The target was a bacterial tRNA-specific adenosine deaminase.

Target sequence: MNNHKKPLAATNNVEAAGENDKRWMRLALNQAHKAAAAGETPIGAVVVHAGRVIGRGYNRRETRHDATEHAEIMAIRQASRYLKSWRLTDCELFVTLEPCLMCAGALINARIRRVVYAAADPKGGACGSVVSAQSLPLFHEIICEPGPFATESAELLRAFFKALRTRDRERGSSGQRRKQSLTGQKPISAVTKFLTIDQQEKTHGNN

Starting nanobody, numbered sequentially along the chain: QVQLVESGGGLVQPGRSLRLSCAASGYTGPILVMAWYRQAPGKQRELVASITITGFAIYADSVKGRFTISRDNGKNTVYLQMNSLKPEDTAVYYCNVPLHDYWGQGTQVTVSS

All structures, and all gains or losses in binding, were computed rather than measured.

The first variant combined p.Ser50Glu, p.Thr52Val and p.Phe56Leu in the binder's CDR2, and predicted affinity decreased. All three original residues had contacted target His33, Ser50 through a hydrogen bond. Thr52 had also touched target Leu156, and Phe56 target Arg26, Leu29 and Asn30. The variant could not be placed reliably, and no single mutation could be blamed. The starting design remained the running best.

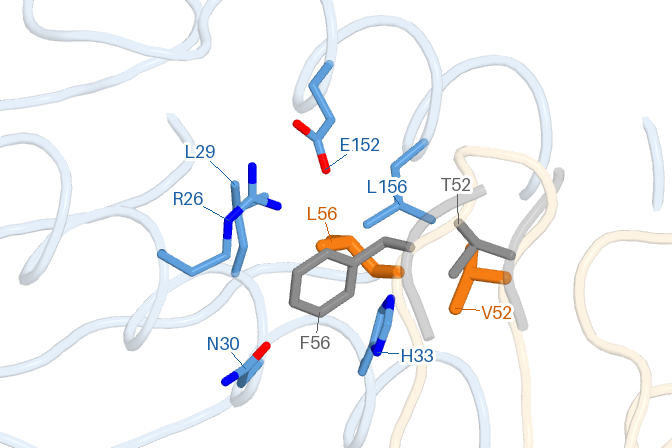
Mutations p.Phe56Leu and p.Thr52Val near target Arg26, Leu29, His33 and Leu156, with old side chains gray, new ones orange and target residues blue. The close-ups each come from a single predicted structure, whose polar contacts are dashed; the description keeps to bonds found in a majority of the models.

With p.Pro98Val in CDR3, the modelled interaction got weaker. Proline had rested against Ala37 in a target helix, whereas valine's position was uncertain. Since both are nonpolar, the loss may have reflected the shape of the proline ring or its restraint on the loop.

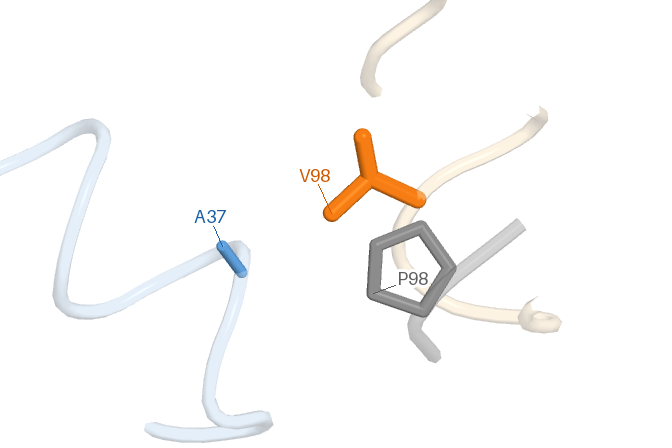
Mutation p.Pro98Val beside target Ala37.

The CDR1 mutation p.Leu32Tyr was expected to give a weaker binder. Leucine had sat on a hydrophobic helical patch formed by target Leu156, Ala159 and Phe160. No dependable structure emerged, but tyrosine may have been too bulky or too polar there.

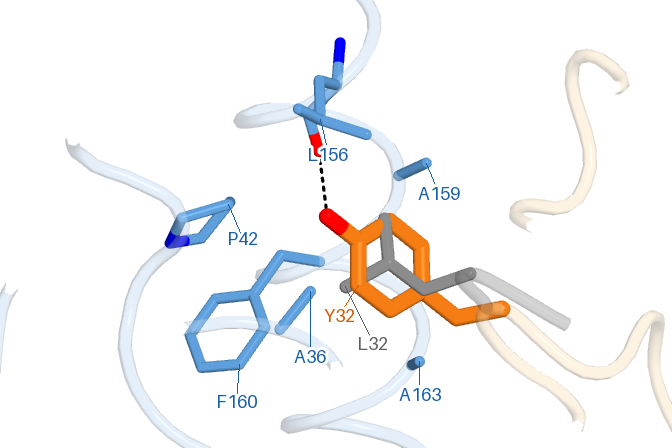
Mutation p.Leu32Tyr among target Ala36, Leu156, Ala159 and Phe160.

On its own, p.Ser50Asp decreased predicted affinity sharply. It removed the hydroxyl that had hydrogen-bonded to target His33. Aspartate's contacts were unresolved, although the cost of partly burying a charge was a plausible explanation.

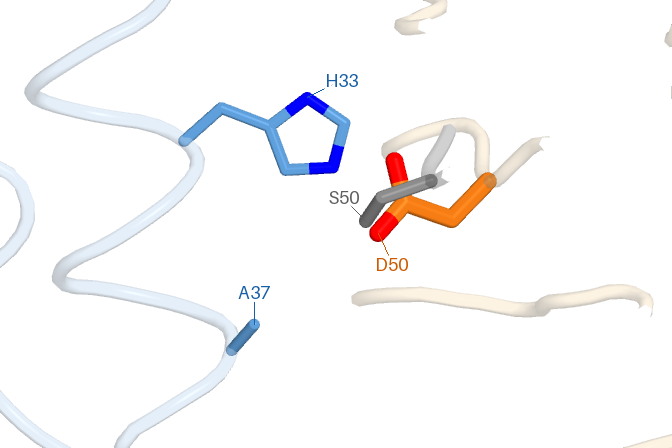
Mutation p.Ser50Asp with target His33 and Ala37.

When p.Ser50Asp was combined with p.Phe56Leu and p.Pro98Tyr, the modelled interaction got much weaker. The replaced residues had covered the target helix from Arg26 to Ala37, and the new arrangement was uncertain. The aspartate alone had already caused a large loss, so this variant said little about the other two mutations.

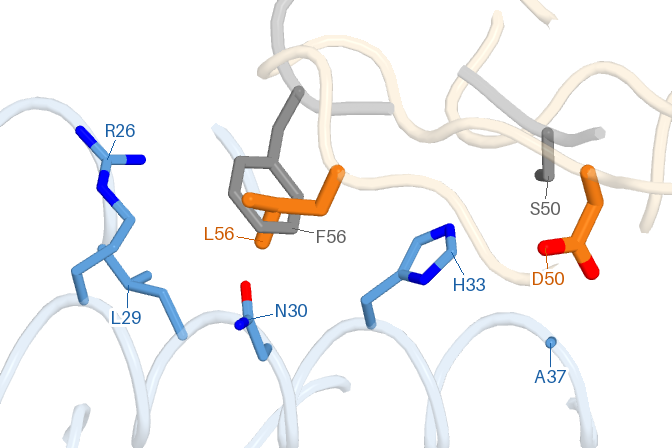
Mutations p.Phe56Leu and p.Ser50Asp along target Arg26, Leu29, His33 and Ala37.

Predicted affinity decreased with p.Asp101Ser in CDR3. Aspartate had only grazed target Lys186, and the variant had no trustworthy placement. A weak charge attraction may have been lost, but so marginal a contact did not clearly explain the result.

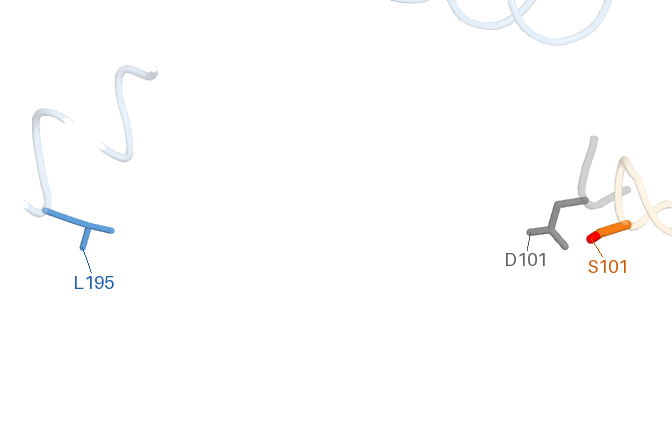
Mutation p.Asp101Ser with target Leu195.

The variant carrying p.Thr54Val in CDR2 was expected to be a much stronger binder. Threonine had touched target Glu155, while valine reached Leu156 as well. Exchanging a hydroxyl for a methyl group preserves the branched shape and probably suited the leucine's nonpolar surface. The binder also shifted: its Phe56 left target Asn30, while its framework Tyr37 met target Ala190 and Lys193 and hydrogen-bonded to the Ala190 backbone. Some of the gain may therefore have arisen away from the mutation. This variant became the running best.

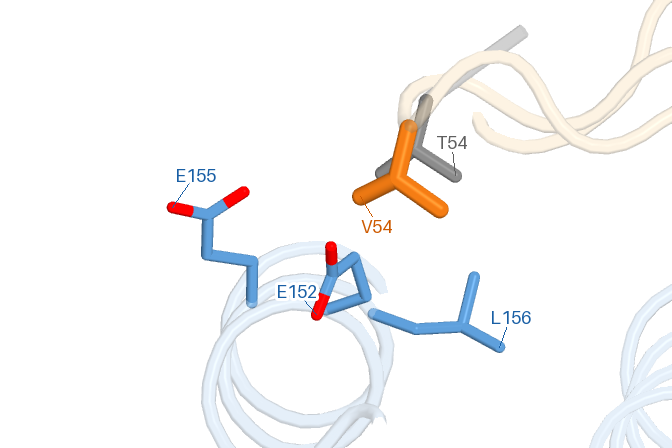
Mutation p.Thr54Val beside target Glu152, Glu155 and Leu156.

Adding p.Thr28Ser and p.Phe56Arg made the modelled interaction much weaker. In CDR1, position 28 merely traded a glancing contact with target Thr166 for one with Glu170. Binder Phe56 had lain against target Arg26, Leu29, Phe149 and Glu152. Arginine kept the Leu29 contact and formed a salt bridge with Glu152 and a backbone hydrogen bond with target His33, but the binder moved and its Tyr37 lost target Ala190. Lost aromatic packing was a likely cause, though the mutations were not separated.

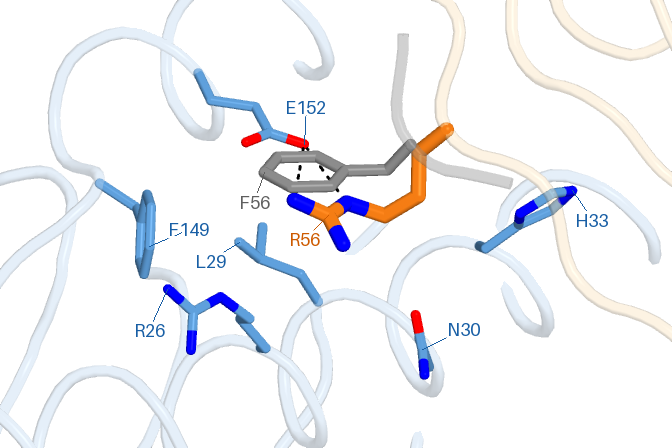
Mutation p.Phe56Arg among target Arg26, Leu29, His33, Phe149 and Glu152.

With p.His100Asp in CDR3, predicted affinity decreased. Histidine had leaned on target Arg167, and aspartate formed a salt bridge with it. As the binder shifted, its Thr28 gained a hydrogen bond to target Glu170, but its Tyr37, Ser50 and Ala57 lost contacts with target Lys193, Phe194 and Arg26, respectively. The new charge pair apparently did not repay losses elsewhere.

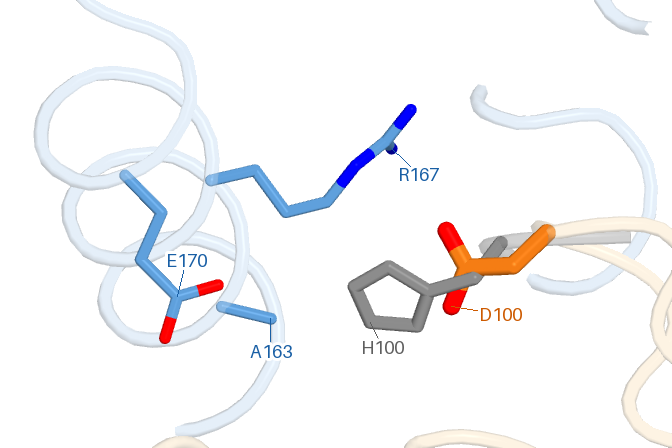
Mutation p.His100Asp near target Ala163, Arg167 and Glu170.

The CDR2 mutation p.Ile58His was expected to yield a far weaker binder. Isoleucine had fitted against target Asn30, His33 and Phe194, bridging two helical segments. The variant could not be positioned with confidence, but a polar, flat ring may have filled that space poorly.

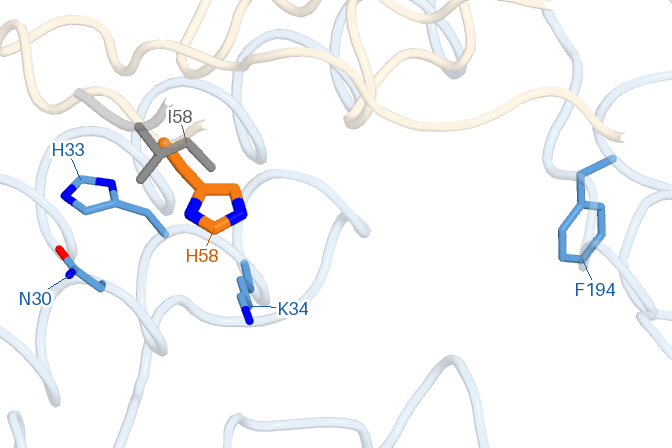
Mutation p.Ile58His among target Asn30, His33 and Phe194.

After p.Phe56Ser, the modelled interaction got weaker. The ring's packing against target Arg26, Leu29, Phe149 and Glu152 gave way to faint contacts with Arg26, His33 and Glu152. Binder Val33 gained target Ala36 and Ala37, while binder Tyr37 lost its hydrogen bond. Serine was probably too small to cover the vacated surface.

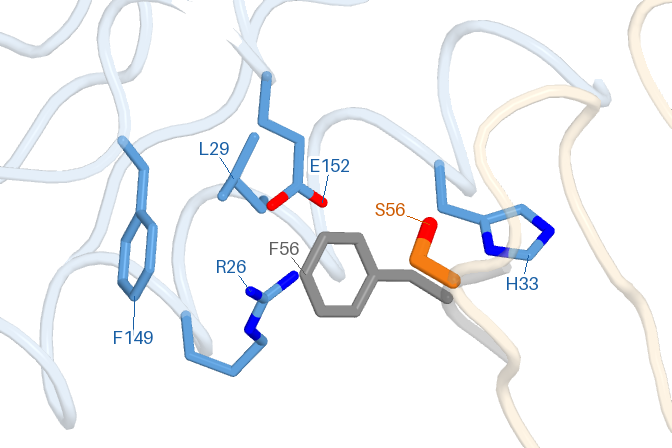
Mutation p.Phe56Ser with target Arg26, Leu29, Phe149 and Glu152.

Together, p.Ser50Met, p.Thr52Arg and p.His100Arg greatly decreased predicted affinity. The original residues had engaged target His33, Phe194, Leu156 and Arg167, and no reliable complex was obtained for their replacements. Crowding around His33 and repulsion from Arg167 were both possible, but neither was isolated.

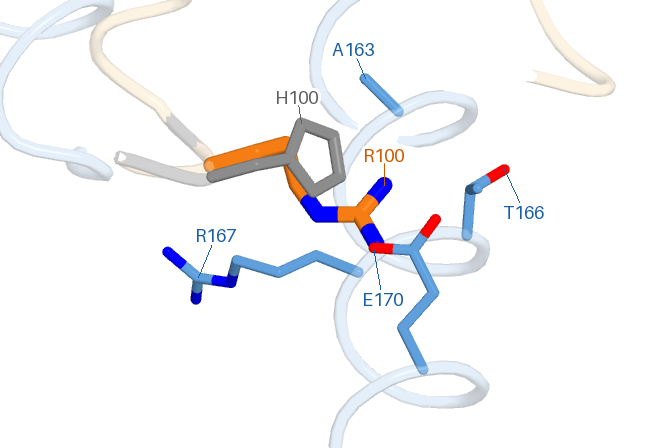
Mutation p.His100Arg, laid onto the earlier design's pose, near target Thr166, Arg167 and Glu170.

The combination of p.Pro30Asp, p.Thr52Leu and p.His100Asn increased predicted affinity. In CDR1, aspartate replaced proline's packing against target Lys162 and Ala163 with a salt bridge to Lys162. Leucine kept threonine's partners, target His33 and Leu156, while offering more nonpolar surface, and asparagine only brushed target Arg167. Elsewhere, binder Val33 met target Ala36, binder Gln44 hydrogen-bonded to target Lys193, and binder Lys64 formed a salt bridge with target Glu201. No one mutation could be credited, and all three joined Val54 in the running best.

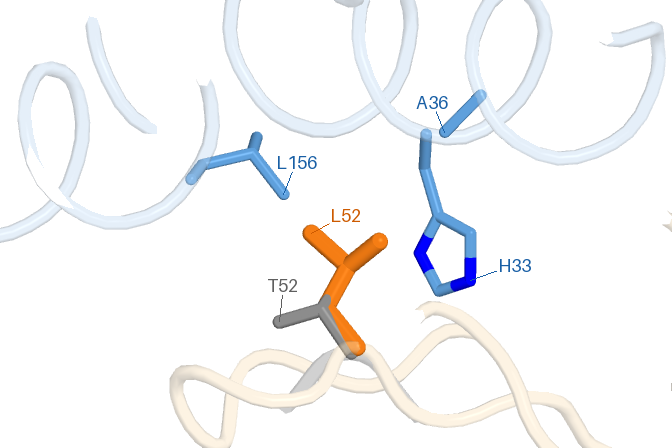
Mutation p.Thr52Leu among target His33, Ala36 and Leu156.

Introducing p.Asn100Asp weakened the modelled interaction. A marginal contact with target Arg167 became a salt bridge, and binder Asp61 was no longer near the like charge of target Glu201. However, binder Leu32 lost target Ala36, and binder Gln44 lost its hydrogen bond. As before, aspartate at this position seemed to gain its salt bridge at the expense of other contacts, and Asn100 stayed.

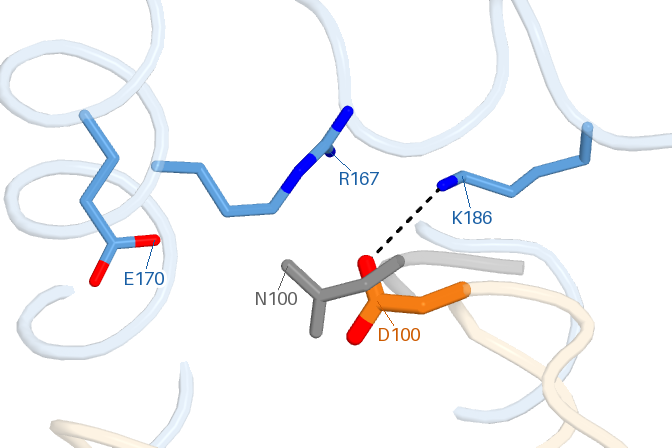
Mutation p.Asn100Asp near target Arg167, Glu170 and Lys186.

The variant with p.Asp30Pro and p.Leu32Ile was expected to be a stronger binder. The restored proline gave up the salt bridge and lay against target Ala159, Lys162 and Ala163. Isoleucine kept target Ala159 and Phe160 and exchanged Ala36 for Ala163. Small alanines leave a helix face open to close nonpolar packing, which may have explained the gain, although the two contributions were not separable. Both mutations entered the running best.

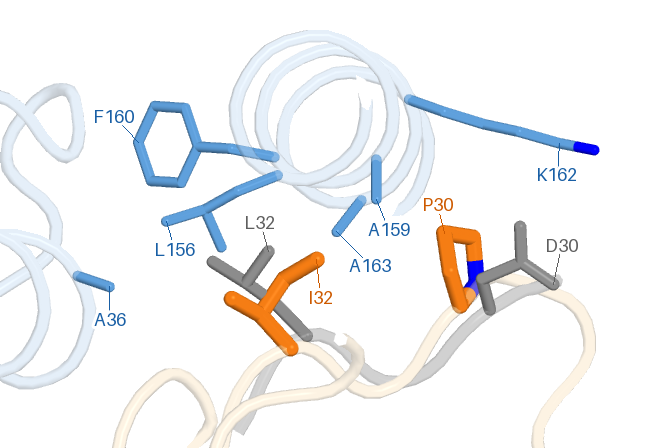
Mutations p.Leu32Ile and p.Asp30Pro along target Ala159, Phe160, Lys162 and Ala163.

With the reversion p.Val54Thr, predicted affinity decreased steeply. Valine had contacted target Glu152, Glu155 and Leu156, whereas threonine retained only Leu156. The binder shifted, its Phe56 returned to target Asn30, and its Tyr37 lost the hydrogen bond to target Ala190. This mirrored the forward mutation and suggested that Val54 helped set the orientation of the whole binder. Valine was kept.

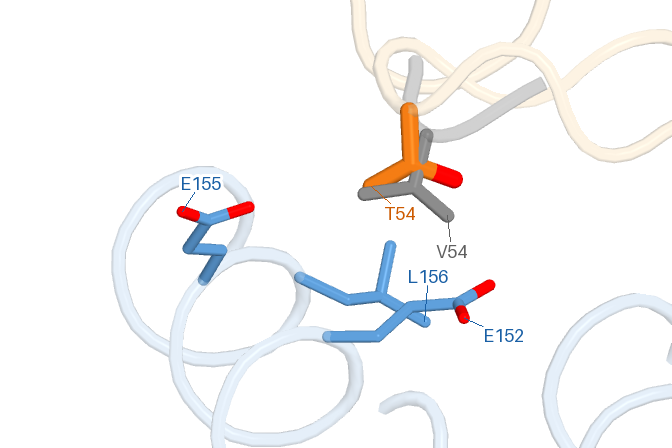
Mutation p.Val54Thr beside target Glu152, Glu155 and Leu156.

The overall best design carried p.Leu32Ile, p.Thr52Leu, p.Thr54Val and p.His100Asn. It had a confidently modelled interface and was expected to be a much stronger binder than the starting nanobody.

Final sequence: QVQLVESGGGLVQPGRSLRLSCAASGYTGPIIVMAWYRQAPGKQRELVASILIVGFAIYADSVKGRFTISRDNGKNTVYLQMNSLKPEDTAVYYCNVPLNDYWGQGTQVTVSS

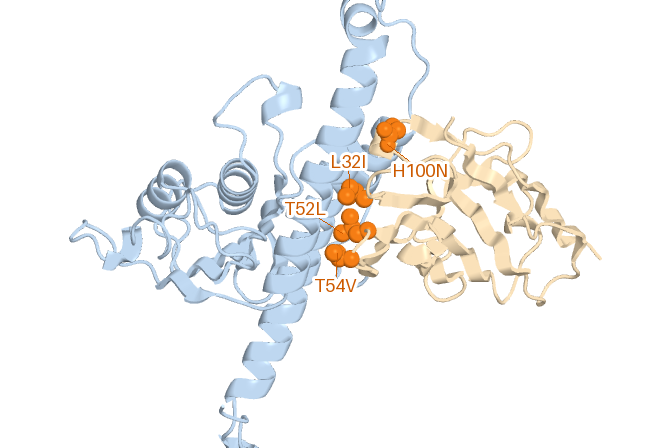
The whole final complex, with the target pale blue, the binder pale orange and side chains that differ from the start as orange spheres.

For this target, the predictions favored mainly nonpolar side chains fitted closely against its helices. The clearest preference, tested in both directions, was valine over threonine at binder position 54, facing target Glu152, Glu155 and Leu156. The models also favored an aromatic Phe56 against target Arg26, Leu29 and Phe149, an aliphatic Ile58 against target His33 and Phe194, a small, neutral Ser50 hydrogen-bonding to that histidine, and Pro98 on target Ala37. Binder Pro30 and Ile32 over target Ala159 and Ala163, Leu52 against target His33 and Leu156, and a neutral Asn100 belonged to favorable combinations. The binder's framework extended the interface, with Tyr37, Gln44, Leu47 and Trp103 meeting the target helix from Ala190 to Ile197.

The predictions disfavored aspartate at binder positions 50 and 100, tyrosine at 32, histidine at 58, and the tested replacements of Phe56, Pro98 and Asp101. Above all, they favored preserving snug packing across the interface over adding a salt bridge at its expense.